How can an antibody hold a surface where nonpolar rings, charged side chains and exposed backbone lie side by side? This site on adenosylcobinamide kinase from Myxococcia, made largely of loops and helices, poses that problem: a binder has to cover the greasy parts without leaving polar groups buried and unpartnered.

The target sequence is: MFTFVSGGLRSGKSNYALRRASELGAPPWLYVAPEIEGDDDLKARLARHRRDQDAIWRLKDAPEHLEHALDPELVDGHGAMVLDRFSLWLSGRLAAAPGVGDRALLDEVERLANRLYHCSIPVVLVTTEVGLGFLPAHVPDRRLVNVVGIANQILAERAGSVVFMVSGVAQRLR

The starting antibody Fv is: VH: DVQLQESGPSLVKPSQTLSLTCSVTGDSITNSVVSWIRKFPGNRLEYMGYVYNKEFLLYNPSLKSRISITRDTSKNQYYLDLNSVTTEDTATYYCANIMLDYWGQGTLVTVSA VL: DIVLTQSPATLSVTPGNSVSLSCRASQSVNSQLHWYQQKSHESPRLLIKAASRRESGIPSRFSGSGSGTDFTLSINSVETEDFGMYFCQQRYRRNVTFGGGTKLEIK

Numbering runs sequentially along each chain, not by an antibody scheme. The structures are computed, and every verdict on binding is a prediction from the modelled interface, not a measurement. Each round tests a mutation against the baseline, the best design so far.

What happens with light-chain Asn30Tyr in CDR-L1?

Prediction: The modelled interface deteriorates, and the starting design remains the baseline. Asparagine packs against target Ser120 and hydrogen-bonds to its backbone; tyrosine keeps only the packing. Light-chain Arg93 also loses its backbone bond to target Ala26, so the bulky ring may disturb the fit beyond its own position.

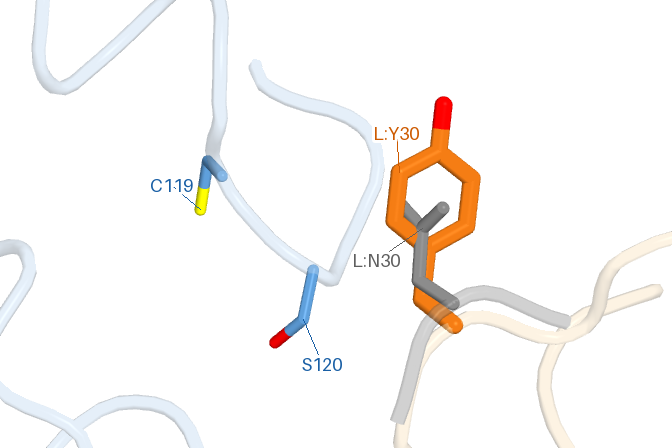
Light-chain Asn30Tyr beside target Cys119 and Ser120, with the old side chain gray, the new one orange and target residues blue. Here and below, any dashes link polar atoms that lie close in one sampled model; the text goes by what most predictions agree on, which may be fewer bonds.

How does the neighbouring light-chain Ser31Thr fare?

Prediction: The modelled interface improves, making this the new baseline. Threonine keeps the hydroxyl and adds a methyl, but like serine it only grazes target Asp76 and Ser120. The contacts do not explain the gain. Light-chain Asn30 even loses its bond to the target Ser120 backbone, which suggests that bond is dispensable.

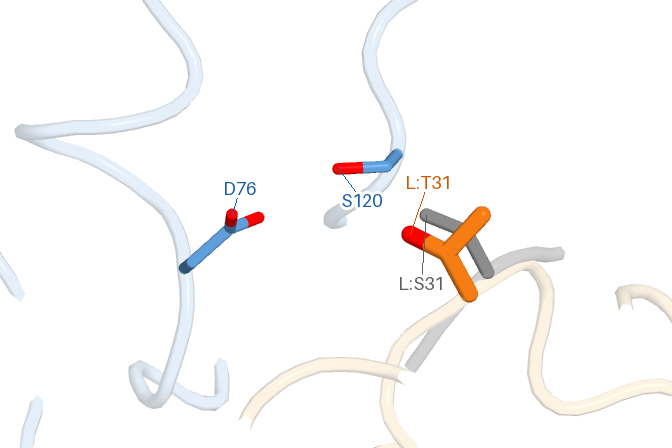
Light-chain Ser31Thr near target Asp76 and Ser120.

What does light-chain Arg94Gln do in CDR-L3?

Prediction: It makes the modelled interface deteriorate and is dropped. Arginine lies against target Glu23 and Gly25, while the shorter glutamine reaches only Glu23. A positive charge near that acidic residue may also matter, although the modelled contact is packing rather than a salt bridge.

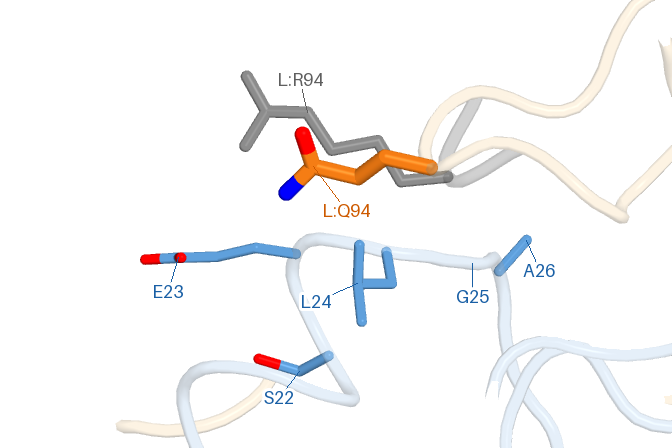
Light-chain Arg94Gln with the target stretch from Ser22 to Ala26.

And heavy-chain Ser32Val, in CDR-H1?

Prediction: Here the modelled interface improves, and the valine joins light-chain Thr31 in the baseline. Serine hardly meets target Asp54, whereas the branched valine rests against it. Heavy-chain Val2 also gains contact with target Arg51, heavy-chain Ile98 with target Ile56, and heavy-chain Asn97 bonds to the target Gln53 backbone. The added bulk seems to settle the heavy chain against this region.

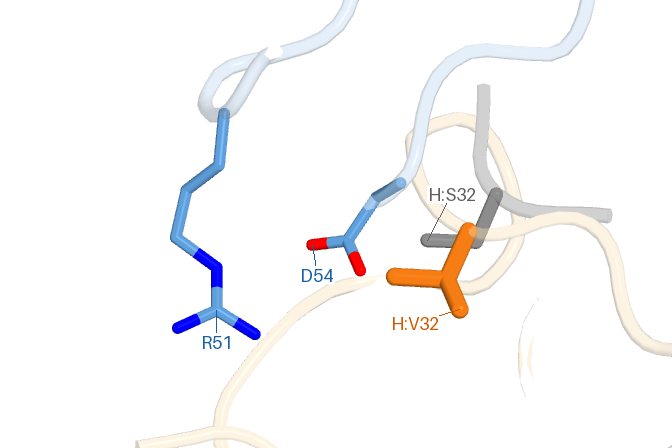
Heavy-chain Ser32Val near target Arg51 and Asp54.

What follows from heavy-chain Tyr50Phe, which removes a hydroxyl in CDR-H2?

Prediction: The modelled interface deteriorates sharply, so tyrosine stays. Either ring sits against target Pro27 and Ile56, and the local contacts do not account for the drop. Nearby contacts are reshuffled, with heavy-chain Val33 leaving target Ile56, so the hydroxyl may help position the surrounding loops.

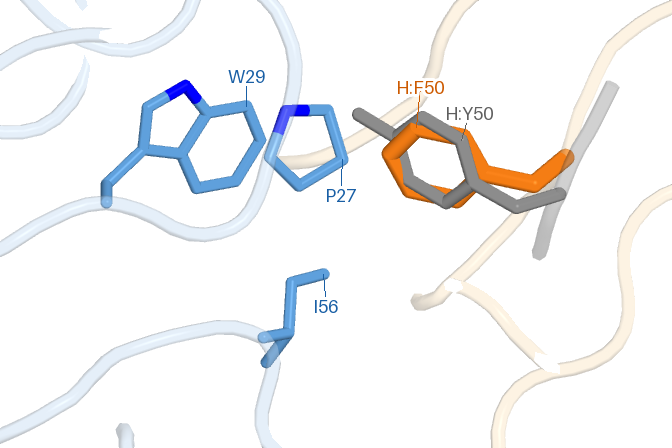
Heavy-chain Tyr50Phe with target Pro27, Trp29 and Ile56.

What comes of lengthening a CDR-H3 amide with heavy-chain Asn97Gln?

Prediction: A large deterioration of the modelled interface leaves the baseline unchanged. Asparagine hydrogen-bonds to the backbone of target Gln53, but glutamine finds no lasting contact. Heavy-chain Val2 and Val32 also come away from target Arg51 and Asp54. The extra methylene probably carries the amide out of bonding position.

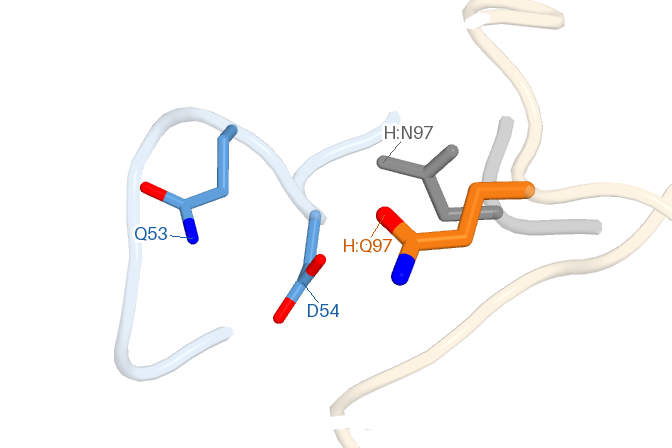
Heavy-chain Asn97Gln beside target Gln53 and Asp54.

How does the design respond to light-chain Tyr92Phe in CDR-L3?

Prediction: The modelled interface deteriorates, and tyrosine is retained. Both rings lie on target Pro122, a natural partner for an aromatic face. Light-chain Asn30 regains its bond to target Ser120, while heavy-chain Val33 loses target Ile56. These shifts do not clearly show why the hydroxyl is preferred.

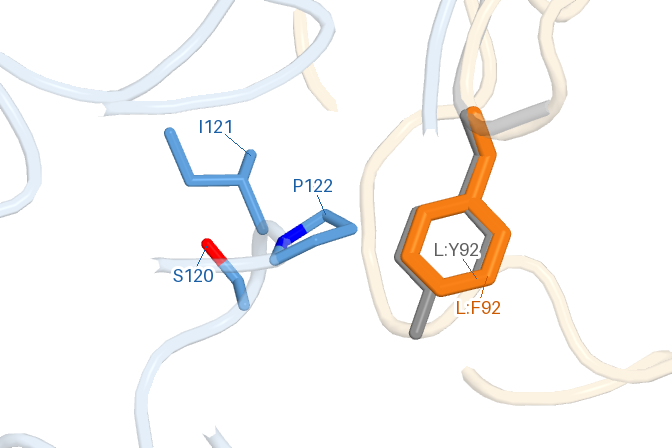
Light-chain Tyr92Phe near target Ser120, Ile121 and Pro122.

What is the effect of light-chain Ala50Val in CDR-L2?

Prediction: The modelled interface deteriorates greatly, and the mutation is discarded. Alanine's methyl fits against target Asp76. With valine, the complex cannot be placed reliably, so its contacts are unknown. A branched side chain plausibly crowds this spot, where light-chain Gln32 and Arg53 also engage the same aspartate.

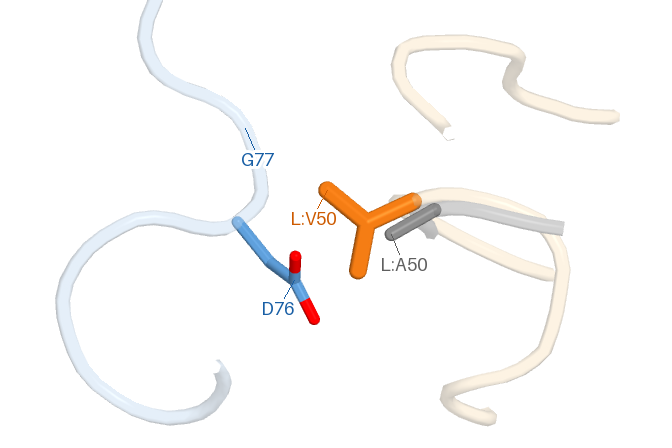
Light-chain Ala50Val, laid onto the earlier design's pose, with target Asp76 and Gly77.

What about light-chain Gln32His, back in CDR-L1?

Prediction: Glutamine stays, because the modelled interface deteriorates markedly. Its amide hydrogen-bonds to target Asp76, Ser120 and the backbone of Gly77 while touching Ile121. Histidine keeps only the Ile121 contact. The rigid ring apparently cannot present donors and acceptors where this polar cluster needs them, and a new bond from light-chain Tyr92 to the target Ser120 backbone does not compensate.

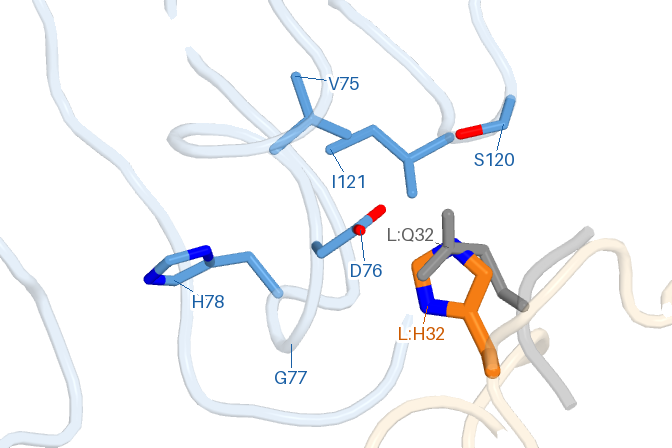
Light-chain Gln32His among target Asp76, Gly77, Ser120 and Ile121.

Where does light-chain Arg94His lead?

Prediction: To a steep deterioration of the modelled interface, so arginine is kept. The baseline arginine rests on target Glu23, but the histidine variant yields no trustworthy binding arrangement. Histidine, like glutamine, is shorter and mostly uncharged, so both results fit a preference for length, positive charge or both.

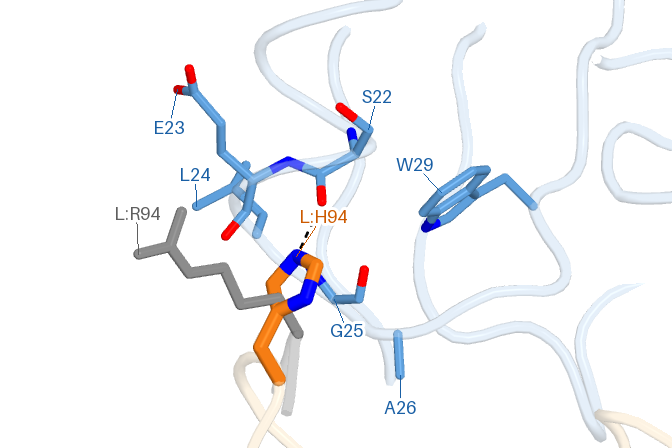
Light-chain Arg94His near target Ser22, Glu23, Gly25 and Trp29.

How does heavy-chain Phe56Leu play out in CDR-H2?

Prediction: The modelled interface deteriorates severely, and the baseline stands. Phenylalanine nestles among target Leu18, Ser22, Trp29 and Trp57, whereas the leucine variant has no dependable pose. Hydrophobicity alone seems insufficient; a broad, flat ring probably suits this tryptophan-lined patch better than a branched chain.

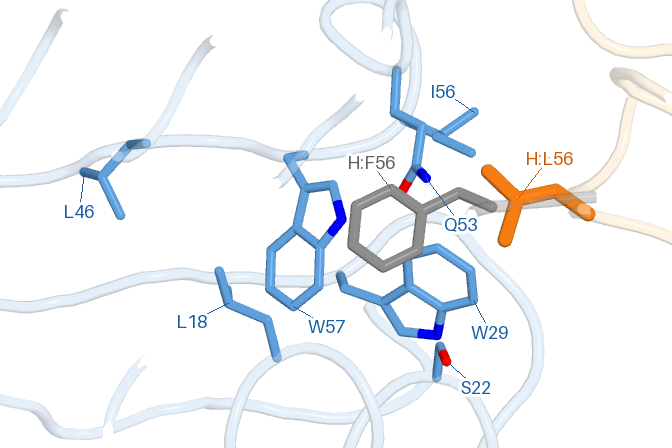
Heavy-chain Phe56Leu with target Leu18, Ser22, Trp29 and Trp57.

What results from removing a CDR-L3 side chain with light-chain Arg91Gly?

Prediction: The modelled interface deteriorates heavily, so arginine remains. It pairs backbone to backbone with target Ala26, bonds to the Pro27 backbone and lies against Pro28. With glycine, the model settles on no convincing complex. Losing the side chain likely removes packing and may loosen the loop that presents the backbone bond.

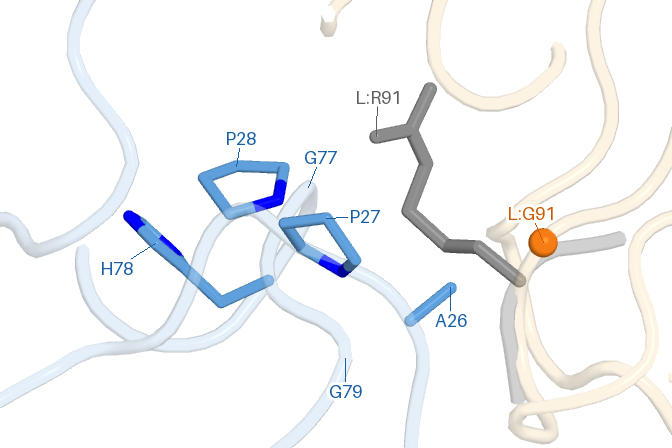
Light-chain Arg91Gly near target Ala26, Pro27, Pro28 and His78.

What does heavy-chain Tyr102Phe change in CDR-H3?

Prediction: The modelled interface deteriorates, and the mutation is not kept. Tyrosine leans on target Gln53 and hydrogen-bonds to Asp54; phenylalanine holds neither consistently. The hydroxyl appears to tether the ring to a polar surface that offers a bare hydrocarbon little.

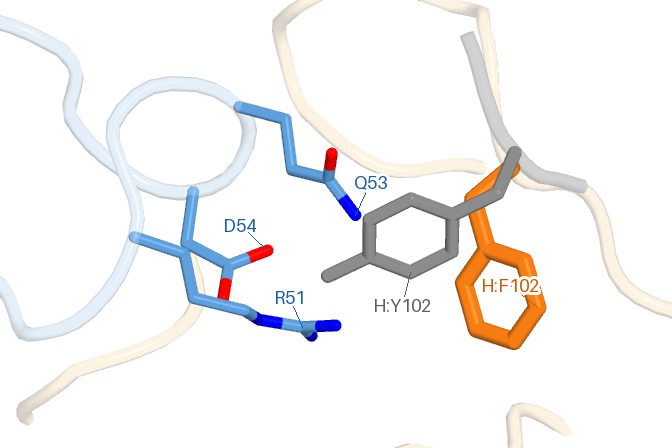
Heavy-chain Tyr102Phe with target Arg51, Gln53 and Asp54.

And what of light-chain Arg93Gly, also in CDR-L3?

Prediction: The modelled interface improves, and glycine enters the baseline. This position bonds to target Ala26 through the backbone, which glycine preserves. Light-chain Arg91 now also bonds to the backbone of target Gly77 and touches His78, although heavy-chain Tyr52 loses target Ala47. Shedding an unengaged side chain may let the loop seat more closely.

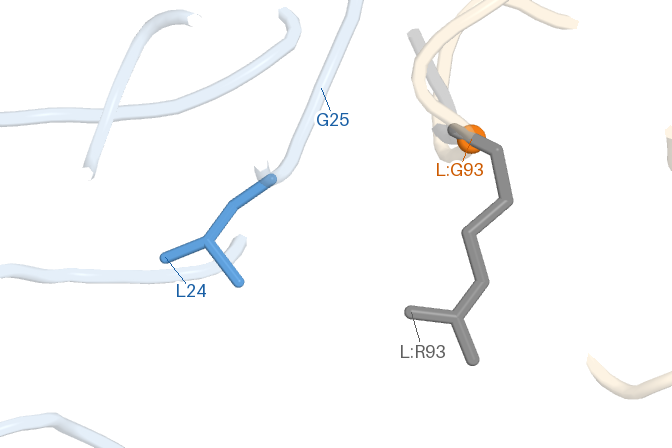
Light-chain Arg93Gly beside target Leu24 and Gly25.

What happens when heavy-chain Asn53Asp adds a negative charge to CDR-H2?

Prediction: The modelled interface is essentially unchanged, and the baseline keeps asparagine. That residue only brushes target Arg45, and aspartate makes no persistent contact. An opposite charge nearby seems to offer little without the geometry for a salt bridge.

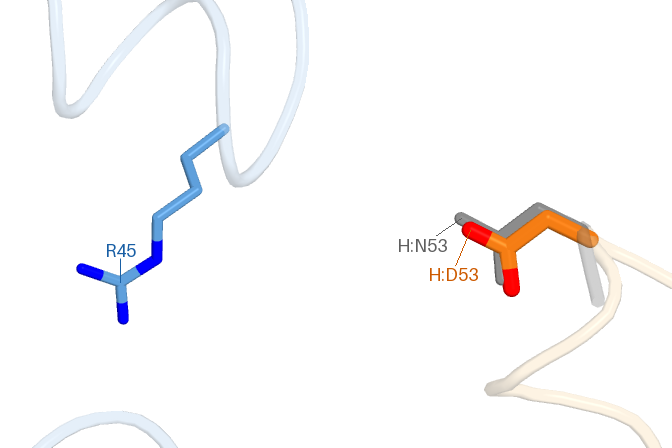
Heavy-chain Asn53Asp near target Arg45.

The best design overall combines light-chain Ser31Thr, heavy-chain Ser32Val and light-chain Arg93Gly. Its modelled interface is confidently placed and greatly improved over the start.

Its sequence is: VH: DVQLQESGPSLVKPSQTLSLTCSVTGDSITNVVVSWIRKFPGNRLEYMGYVYNKEFLLYNPSLKSRISITRDTSKNQYYLDLNSVTTEDTATYYCANIMLDYWGQGTLVTVSA VL: DIVLTQSPATLSVTPGNSVSLSCRASQSVNTQLHWYQQKSHESPRLLIKAASRRESGIPSRFSGSGSGTDFTLSINSVETEDFGMYFCQQRYGRNVTFGGGTKLEIK

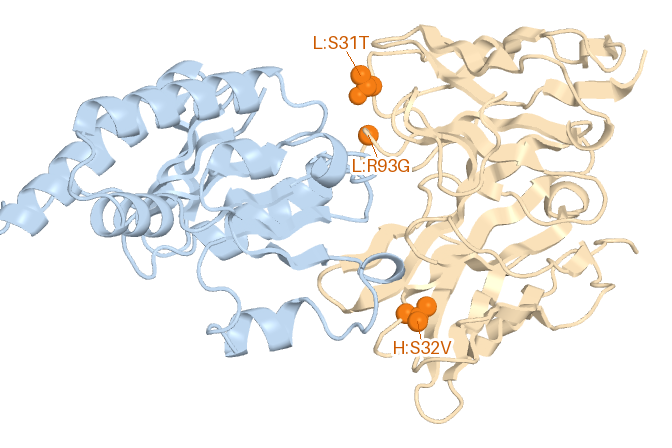
The whole final complex, with the target pale blue, the binder pale orange and side chains that differ from the start as orange spheres.

So what does this target want from a binder?

The predictions favor aromatic rings on its nonpolar patches: phenylalanine at heavy-chain 56 against target Trp29 and Trp57, tyrosine at heavy-chain 50 against target Pro27 and Ile56, and tyrosine at light-chain 92 against target Pro122.

On the polar parts, they favor precisely placed hydrogen bonds: light-chain Gln32 to target Asp76, Gly77 and Ser120, heavy-chain Asn97 to the target Gln53 backbone, and heavy-chain Tyr102 to target Arg51 and Asp54. Long arginines suit light-chain 91, along target Ala26 to Pro28, and light-chain 94, beside target Glu23. Salt bridges from light-chain Arg53 to target Asp76, heavy-chain Asp27 to target Arg50 and heavy-chain Glu55 to target Arg45 appear in the model but remain untested.

Small side chains are favored at light-chain 50 and 93, and modest branched ones at light-chain 31 and heavy-chain 32. The predictions argue against removing the tested tyrosine hydroxyls, resizing well-placed amides, shortening the arginines at light-chain 91 and 94, trading the heavy-chain 56 ring for leucine, or adding bulk at light-chain 30 and 50.